# Refining an antibody Fv against a rhodanese domain-containing protein

A lysine on a short helix marks this site, with a loop carrying neighbouring phenylalanines nearby. The target is a rhodanese domain-containing protein from Thermodesulfobacteriota, possibly just one domain of it, and the binder is an antibody Fv. All structures and binding changes here are computed, and none has been checked by experiment.

Target sequence: MLRIISSFVGLLISVLPGHAEDDVNIIDIVQTDRLLQDGAVFIDNRLEQKFFLGHIKGAVNLPFFVENDPGNKMTRENLFKAIGDKETVVFYCTGNQRAYHALKQAKQWGVSAEMYWYKNGFEEWKMLKKKIVD

Starting Fv: VH: QVQLQQSGAELVKPGASVKLSCKASGYTFTFRDMQWVKQRPGQGLEWIGEIDPDSRVTNYNQKFKGKATLTVDTSSSTAYMQLSSLTSEDSAVYYCANGSSALDYWGQGTTLTVSS VL: DVVMTQTPLSLPVSLGDQASISCRSSQSLSEKKGKIFRHWYLQKPGQSPKLLIYKLSNRFSGVPDRFSGSGSGTDFTLKISRVEAEDLGVYFCSQLHKERFTFGGGTKLEIK

Computed backbone of the complex, before any changes:
Amino acid sequence: MLRIISSFVGLLISVLPGHAEDDVNIIDIVQTDRLLQDGAVFIDNRLEQKFFLGHIKGAVNLPFFVENDPGNKMTRENLFKAIGDKETVVFYCTGNQRAYHALKQAKQWGVSAEMYWYKNGFEEWKMLKKKIVD
Amino acid sequence: QVQLQQSGAELVKPGASVKLSCKASGYTFTFRDMQWVKQRPGQGLEWIGEIDPDSRVTNYNQKFKGKATLTVDTSSSTAYMQLSSLTSEDSAVYYCANGSSALDYWGQGTTLTVSS
Amino acid sequence: DVVMTQTPLSLPVSLGDQASISCRSSQSLSEKKGKIFRHWYLQKPGQSPKLLIYKLSNRFSGVPDRFSGSGSGTDFTLKISRVEAEDLGVYFCSQLHKERFTFGGGTKLEIK
Repeated sequence: MLRIISSFVGLLISVLPGHAEDDVNIIDIVQTDRLLQDGAVFIDNRLEQKFFLGHIKGAVNLPFFVENDPGNKMTRENLFKAIGDKETVVFYCTGNQRAYHALKQAKQWGVSAEMYWYKNGFEEWKMLKKKIVD
Repeated sequence: QVQLQQSGAELVKPGASVKLSCKASGYTFTFRDMQWVKQRPGQGLEWIGEIDPDSRVTNYNQKFKGKATLTVDTSSSTAYMQLSSLTSEDSAVYYCANGSSALDYWGQGTTLTVSS
Repeated sequence: DVVMTQTPLSLPVSLGDQASISCRSSQSLSEKKGKIFRHWYLQKPGQSPKLLIYKLSNRFSGVPDRFSGSGSGTDFTLKISRVEAEDLGVYFCSQLHKERFTFGGGTKLEIK
């Protein structure tokens, strides 16, 4: 399973998931910060005005709504463009389930990159005074 | 079609509290912030605050901290605003609204009259 | 905090006239492409406000092309190329700055 570890071992990413909201890799702020520094693609599913006022450096804003909402930018085309040939993508929102639903939609589209959900989201990032860009 | 249906007019006495409601339909309730706006008779619009129905994070205009409390019930797709310690200055039409970068859709407004 | 100054307070017109409404922010905002959260609303008597223009110059769905928005620095403007009867009412400018919406005081567009 590609969600498993590459055979390029070393410090293997453990292993097999068992997460809230089933089959989703949930990460904490330490893991999130490490993935950011390692060049993972970050998808910010928050509203555009929230993204403008501050976001995680390098994140791509794909506001997630229902598919027929004209404000929805979390589309298959936009997501695949944002990921490109990168092997790792992190989804986040303010700090609950919007990004989880975006990640589940990405799974249905057949995204091959390893997908992670930063569940505590931008509210935690701000609270712990991590770097914010605009 | 997005609709925001607000509760009916309220007549209350000074010092009381009131809880206004805004029922949403036509979109996924947890995917848009809910905004609240005050309009006194013959006057302009004043932003009260917002709530993210997914995370429950609120953001208030400083003027309304302690006056307004924003909550949601996601099972009924309803937002609430409680106004406390009412005075005649709280007599106004109150709107709920939602949007992505502007206030795209507005409720019909709820008239609150605070009178002895 | 930001103060939004809207002029004029009242704008009497004849149908078919061009109309122009101005709004000035008390703070000069650094404007980045695509990050301008300045908007216009119309409120007809007995109705809720309705969005006309968002992000300075974008018409909301269903808004006729006789409405246009522009601006830079502290100032932004709504223009109506030819006023029609359904355009009458009170216009409000607004902006989103540091997570706060602020509104102008309103301009009543009315028949001479």

H: and L: mark the binder's heavy and light chains, and residues without a prefix belong to the target. Numbering is sequential along each chain rather than following an antibody scheme.

## Design 1: H:p.Glu50Tyr + L:p.Glu99Leu

After H:p.Glu50Tyr + L:p.Glu99Leu, predicted affinity is much higher than at the start. In CDR-H2, H:Tyr50 lies against Lys50 where the glutamate forms a salt bridge, and H:Asp52 now pairs with that lysine. In CDR-L3, L:Glu99 touches only Leu53, whereas leucine also covers Gln49 and Lys50.

The helix plausibly gains nonpolar cover while its lysine keeps acidic partners, though neither replacement can be credited alone. Both carry forward.

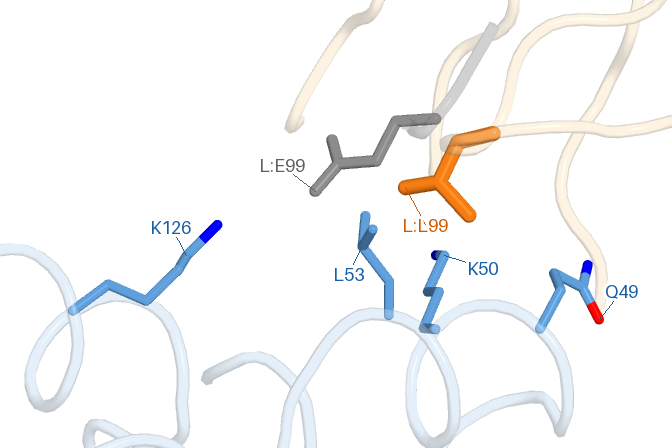
L:p.Glu99Leu beside Gln49, Lys50 and Leu53, with the old side chain gray, the new one orange and target residues blue. Dashes in these pictures mark polar contacts in a single prediction; the discussion ignores those that don't recur across predictions.

## Design 2: H:p.Phe31Tyr

Modelling places H:p.Phe31Tyr about level with the best design so far. In CDR-H1, H:Phe31 nestles against Phe64, Phe65, Arg98 and His101. Tyrosine keeps all but His101 and adds a backbone hydrogen bond with Arg98, while H:Asp54 loses its bonds to the Gln97 and Arg98 backbone. The gains and losses seem to cancel, and phenylalanine stays.

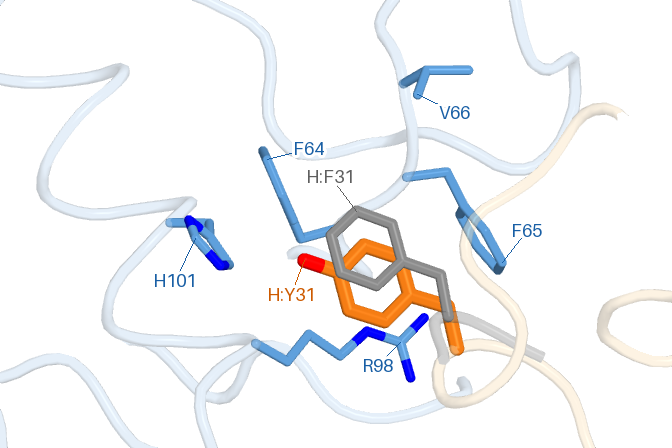
H:p.Phe31Tyr among Phe64, Phe65, Arg98 and His101.

## Design 3: H:p.Arg32Glu + H:p.Asp52Thr

The H:p.Arg32Glu + H:p.Asp52Thr variant is likely a far looser binder than the best design so far. H:Arg32 normally rests on Phe65 and pairs with Asp69, and H:Asp52 bridges to Lys50 and Arg98. The variant cannot be placed reliably, so its contacts are unknown. An acid facing Asp69 and the loss of one facing the basic residues are both plausible causes. Neither is kept.

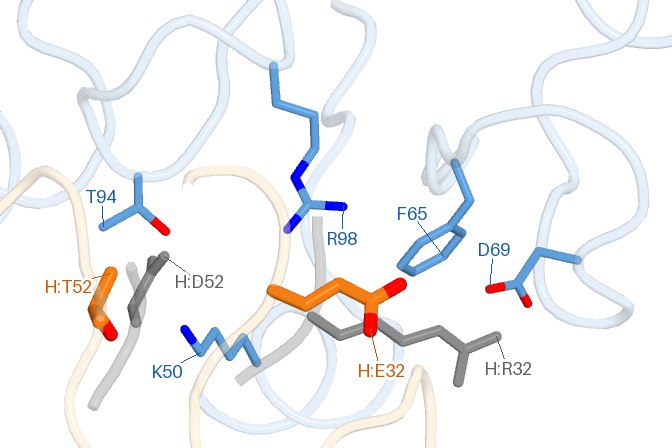
H:p.Arg32Glu + H:p.Asp52Thr with Lys50, Phe65, Asp69 and Arg98.

## Design 4: H:p.Arg32Tyr

With H:p.Arg32Tyr, the Fv is expected to bind about as tightly as the best design so far. The salt bridge to Asp69 becomes a hydrogen bond, and the ring lies along Phe65, Val66 and Asp69. H:Ser100 also bonds to Asp69 but releases Gln49. Broader packing apparently makes up for the missing charge. Arginine stays.

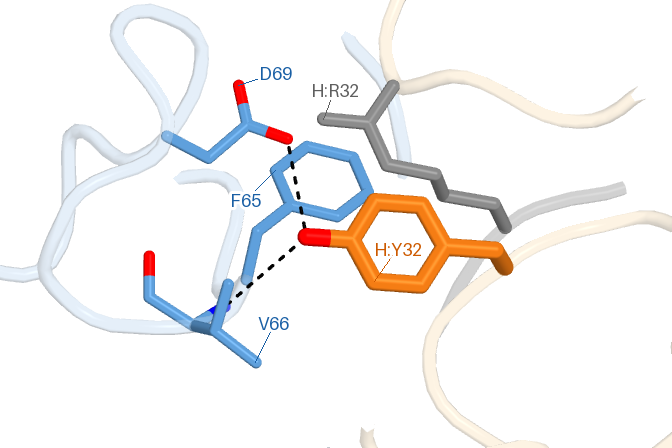
H:p.Arg32Tyr next to Phe65, Val66 and Asp69.

## Design 5: H:p.Val57Lys

Versus the best design so far, H:p.Val57Lys is predicted to be the weaker binder. This CDR-H2 valine leans on Glu123. Lysine adds a salt bridge there but also comes close to the positive Lys126. Meanwhile H:Ser55 leaves Thr94, and H:Asp54 loses its hold on the Gln97 and Arg98 backbone. Repulsion and a disturbed loop may outweigh the new ion pair, and valine is retained.

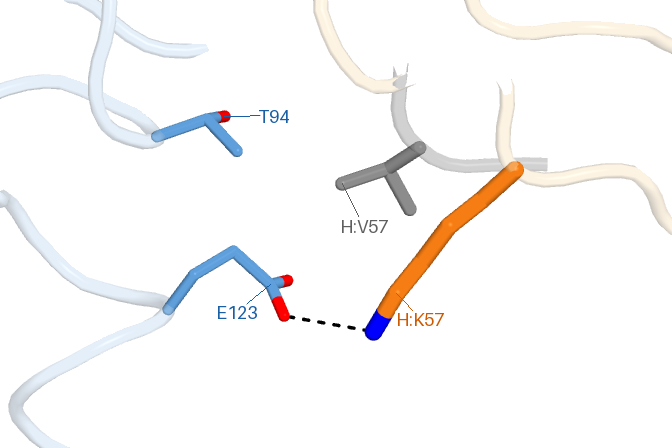
H:p.Val57Lys near Thr94 and Glu123.

## Design 6: H:p.Asp54Gln

After H:p.Asp54Gln, computed affinity is lower than for the best design so far. H:Asp54, in CDR-H2, sits against Asn96 and Gln97 and hydrogen-bonds to the backbone of Gln97 and Arg98. Glutamine bonds to the Gly95 and Arg98 backbone but loses Gln97, and H:Ser55 slips off Thr94. A short carboxylate probably suits the backbone amides at this helix start better than a longer, neutral group. Aspartate stays.

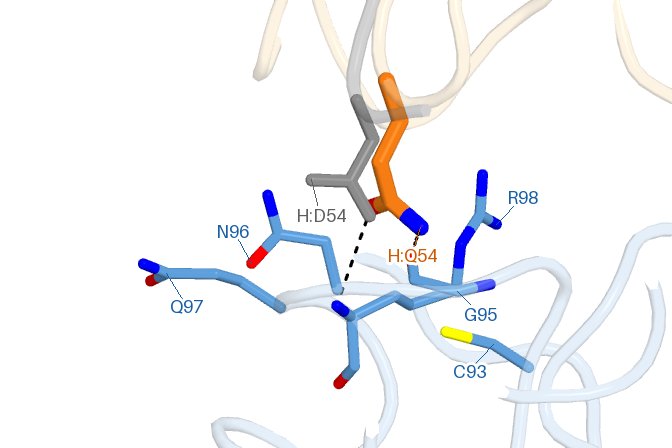
H:p.Asp54Gln beside Gly95, Asn96, Gln97 and Arg98.

## Design 7: H:p.Tyr50Asp + H:p.Asp52Gln

Modelling places H:p.Tyr50Asp + H:p.Asp52Gln far below the best design so far. The pair removes the ring covering Lys50 and the carboxylate bridging Lys50 and Arg98. No dependable binding geometry emerges, so the cause is uncertain, but moving the acid from H:52 to H:50 does not appear to be a fair exchange. Both are dropped.

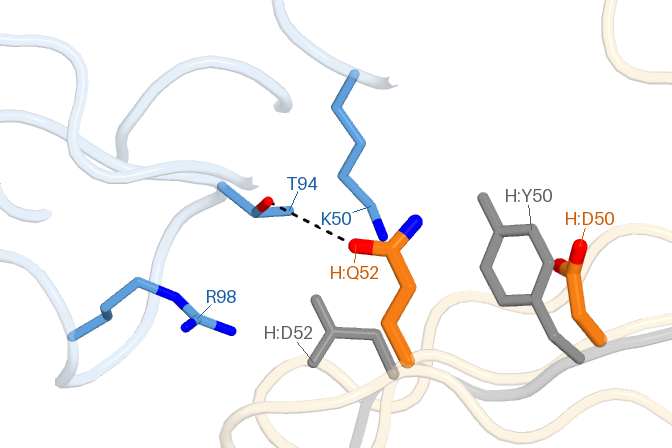
H:p.Tyr50Asp + H:p.Asp52Gln with Lys50, Thr94 and Arg98.

## Design 8: H:p.Phe31Pro + H:p.Asp54Gly

The H:p.Phe31Pro + H:p.Asp54Gly variant likely binds far more loosely than the best design so far. Proline gives up the aromatic contacts with Phe64, Phe65 and His101 and only grazes Arg98. Glycine has no side chain to bond with the target backbone and scarcely reaches Asn96. Either loss could be costly, and neither replacement is kept.

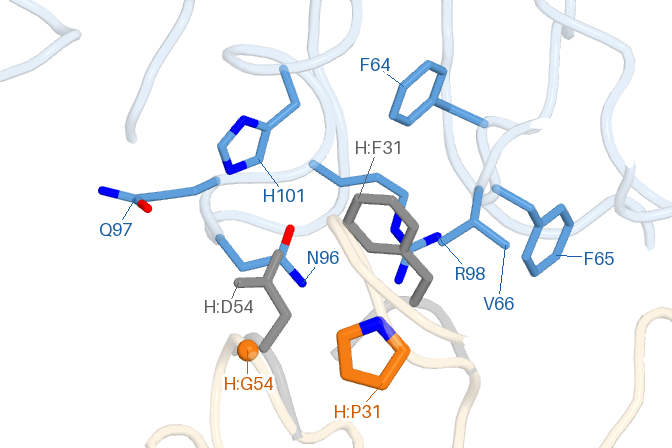
H:p.Phe31Pro + H:p.Asp54Gly with Phe64, Phe65, Asn96, Gln97, Arg98 and His101.

## Design 9: H:p.Phe31Tyr + L:p.Leu99Met

With H:p.Phe31Tyr + L:p.Leu99Met, the Fv is expected to bind less tightly than the best design so far. The tyrosine behaves as in design 2, and methionine touches Gln49, Lys50 and Leu53 just as leucine does. Since the tyrosine alone is roughly neutral, suspicion falls on methionine, although its contacts do not show why. Both are discarded.

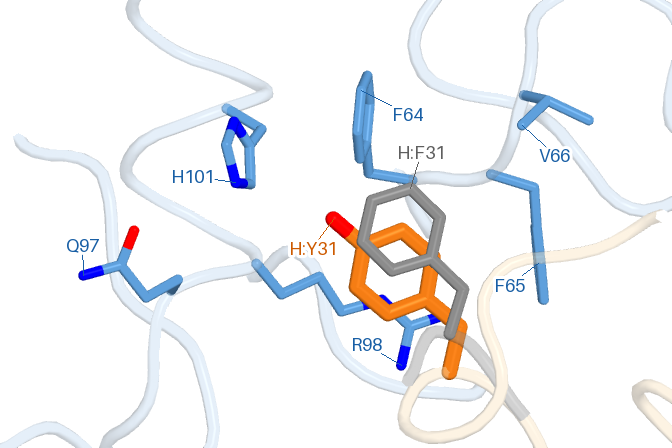
H:p.Phe31Tyr with Phe64, Phe65, Arg98 and His101.

## Design 10: H:p.Arg32Tyr + H:p.Ser55Ala

Versus the best design so far, H:p.Arg32Tyr + H:p.Ser55Ala is predicted to be the stronger binder. H:Tyr32 again swaps the Asp69 salt bridge for packing and a hydrogen bond, and now also bonds to the Val66 backbone. In CDR-H2, H:Ala55 fits against Thr94 and Gly95, where serine meets only Thr94. H:Asp104 ends up near the like-charged Asp69.

The tyrosine alone makes little difference in design 4, so alanine likely supplies the gain, by itself or together with the ring. A methyl group may suit this close approach better than a hydroxyl. Both carry forward.

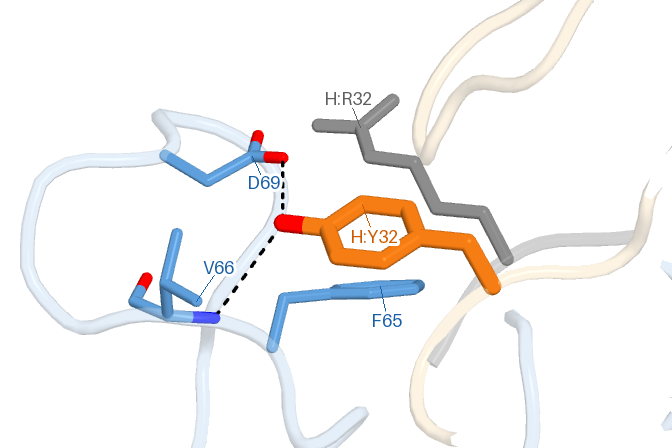
H:p.Arg32Tyr alongside Phe65, Val66 and Asp69.

## Design 11: H:p.Asp54Met + H:p.Ser100Met

After H:p.Asp54Met + H:p.Ser100Met, predicted affinity is lower than for the best design so far. H:Met54 touches Asn96 but loses the aspartate's hydrogen bonds. In CDR-H3, H:Met100 trades the serine's bond to Asp69 for contact with Leu47, Pro63, Phe64 and Phe65, plus a backbone bond with Gln49. The Fv shifts, separating H:Phe31 from Phe65 and H:Tyr32 from Val66. The added grease apparently cannot repay these losses, and neither replacement is kept.

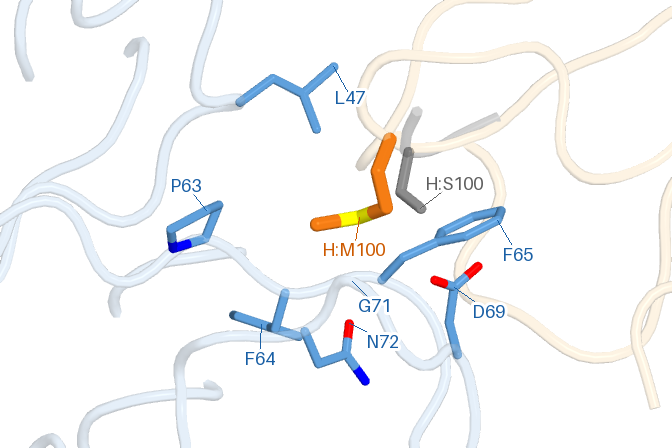
H:p.Ser100Met among Leu47, Pro63, Phe64, Phe65 and Asp69.

## Design 12: H:p.Asp33Asn

Modelling places H:p.Asp33Asn far below the best design so far. This CDR-H1 aspartate forms a salt bridge with Lys50, whereas asparagine hardly meets Lys50 or Leu47. The H:Tyr32 bond to Val66 and a salt bridge from L:Lys35 to Glu48 also go. The side chains are nearly the same size, which points to charge as the cause. Aspartate stays.

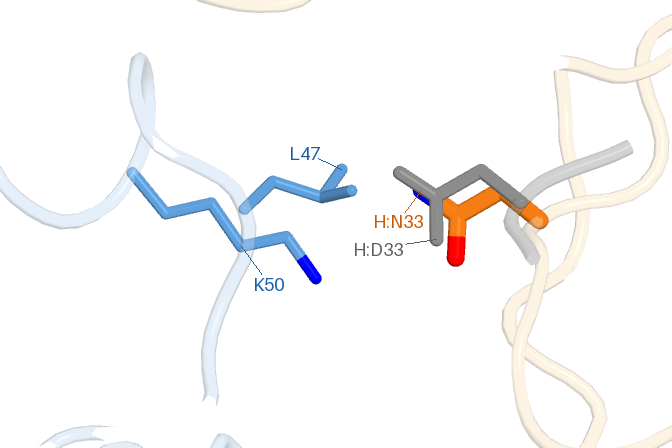
H:p.Asp33Asn near Leu47 and Lys50.

## Design 13: H:p.Asp54His + L:p.Phe37Leu

The H:p.Asp54His + L:p.Phe37Leu variant is likely far looser than the best design so far. Histidine displaces the carboxylate that grips the Gln97 and Arg98 backbone, and leucine removes the CDR-L1 ring lying on Glu48, Gln49 and Phe52. The modelled placement is too uncertain to give new contacts or divide the blame. Both are dropped.

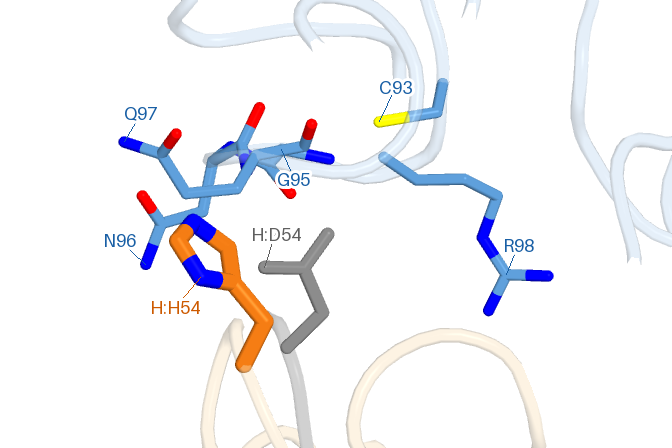
H:p.Asp54His laid onto the earlier design's pose, near Gly95, Asn96, Gln97 and Arg98.

## Design 14: H:p.Ser101Leu

With H:p.Ser101Leu, the Fv is expected to bind more tightly than the best design so far. This CDR-H3 serine only brushes Gln49, while leucine reaches Pro70, a natural partner for a nonpolar side chain. Elsewhere H:Phe31 picks up Val66, and L:Lys35 and L:Lys98 gain backbone hydrogen bonds with Gln49, though L:Lys35 loses its salt bridge to Glu48. The gain plausibly comes from using a nearly idle position. Leucine carries forward.

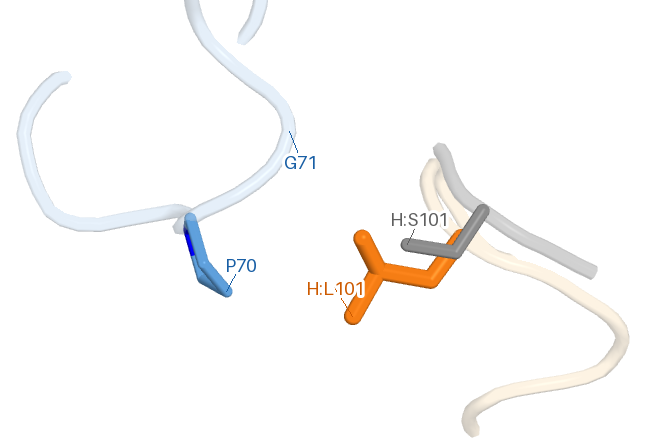
H:p.Ser101Leu beside Pro70 and Gly71.

## Design 15: H:p.Asp33Asn

Versus the best design so far, which now includes H:Leu101, H:p.Asp33Asn is predicted to be a much weaker binder. The salt bridge to Lys50 again gives way to a glancing contact. H:Tyr50 also loses Lys50, and H:Tyr32 loses Val66, suggesting that the ion pair helps seat its neighbours. Aspartate is retained.

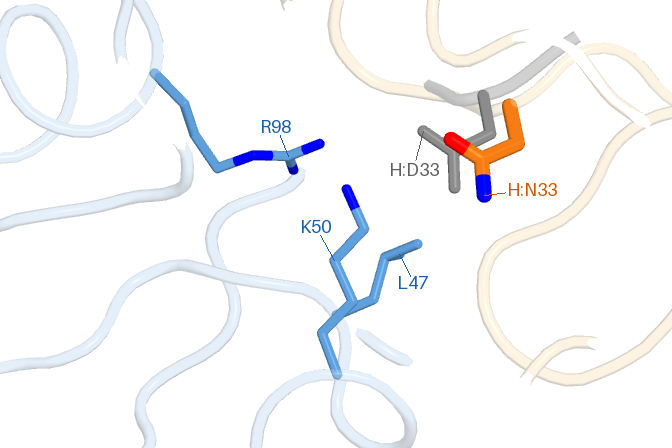
H:p.Asp33Asn with Leu47, Lys50 and Arg98.

## The resulting Fv

The best overall is design 14, carrying H:p.Arg32Tyr + H:p.Glu50Tyr + H:p.Ser55Ala + H:p.Ser101Leu + L:p.Glu99Leu. It is predicted to bind far better than the starting Fv, with a confidently modelled interface.

Final Fv: VH: QVQLQQSGAELVKPGASVKLSCKASGYTFTFYDMQWVKQRPGQGLEWIGYIDPDARVTNYNQKFKGKATLTVDTSSSTAYMQLSSLTSEDSAVYYCANGSLALDYWGQGTTLTVSS VL: DVVMTQTPLSLPVSLGDQASISCRSSQSLSEKKGKIFRHWYLQKPGQSPKLLIYKLSNRFSGVPDRFSGSGSGTDFTLKISRVEAEDLGVYFCSQLHKLRFTFGGGTKLEIK

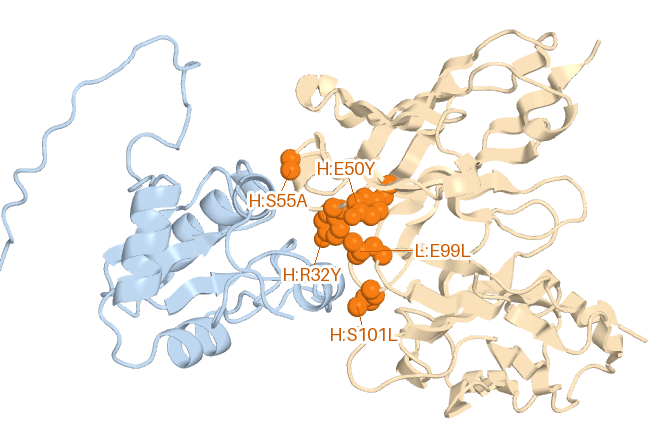
The whole final complex, with the target pale blue, the binder pale orange and side chains that differ from the start as orange spheres.

## What this target wants from a binder

Around Lys50, the predictions favor charge with nonpolar cover: aspartates at H:33 and H:52, tyrosine at H:50 and leucine at L:99. The evidence is clearest for H:Asp33, since H:Asp52 is only ever changed alongside another residue.

At the loop from Phe64 to Gly71, they favor an aromatic ring at H:31, tyrosine or arginine at H:32 facing Asp69, and leucine at H:101 against Pro70. From Thr94 to Arg98, they favor short side chains, with aspartate at H:54 for the backbone and alanine at H:55.

The models argue against neutralising H:Asp33, replacing H:Asp54, or putting lysine at H:57, where Lys126 lies close to the intended-looking partner Glu123. An extra salt bridge or a larger greasy patch is not favored when it comes with the loss of contacts that already hold the Fv in place.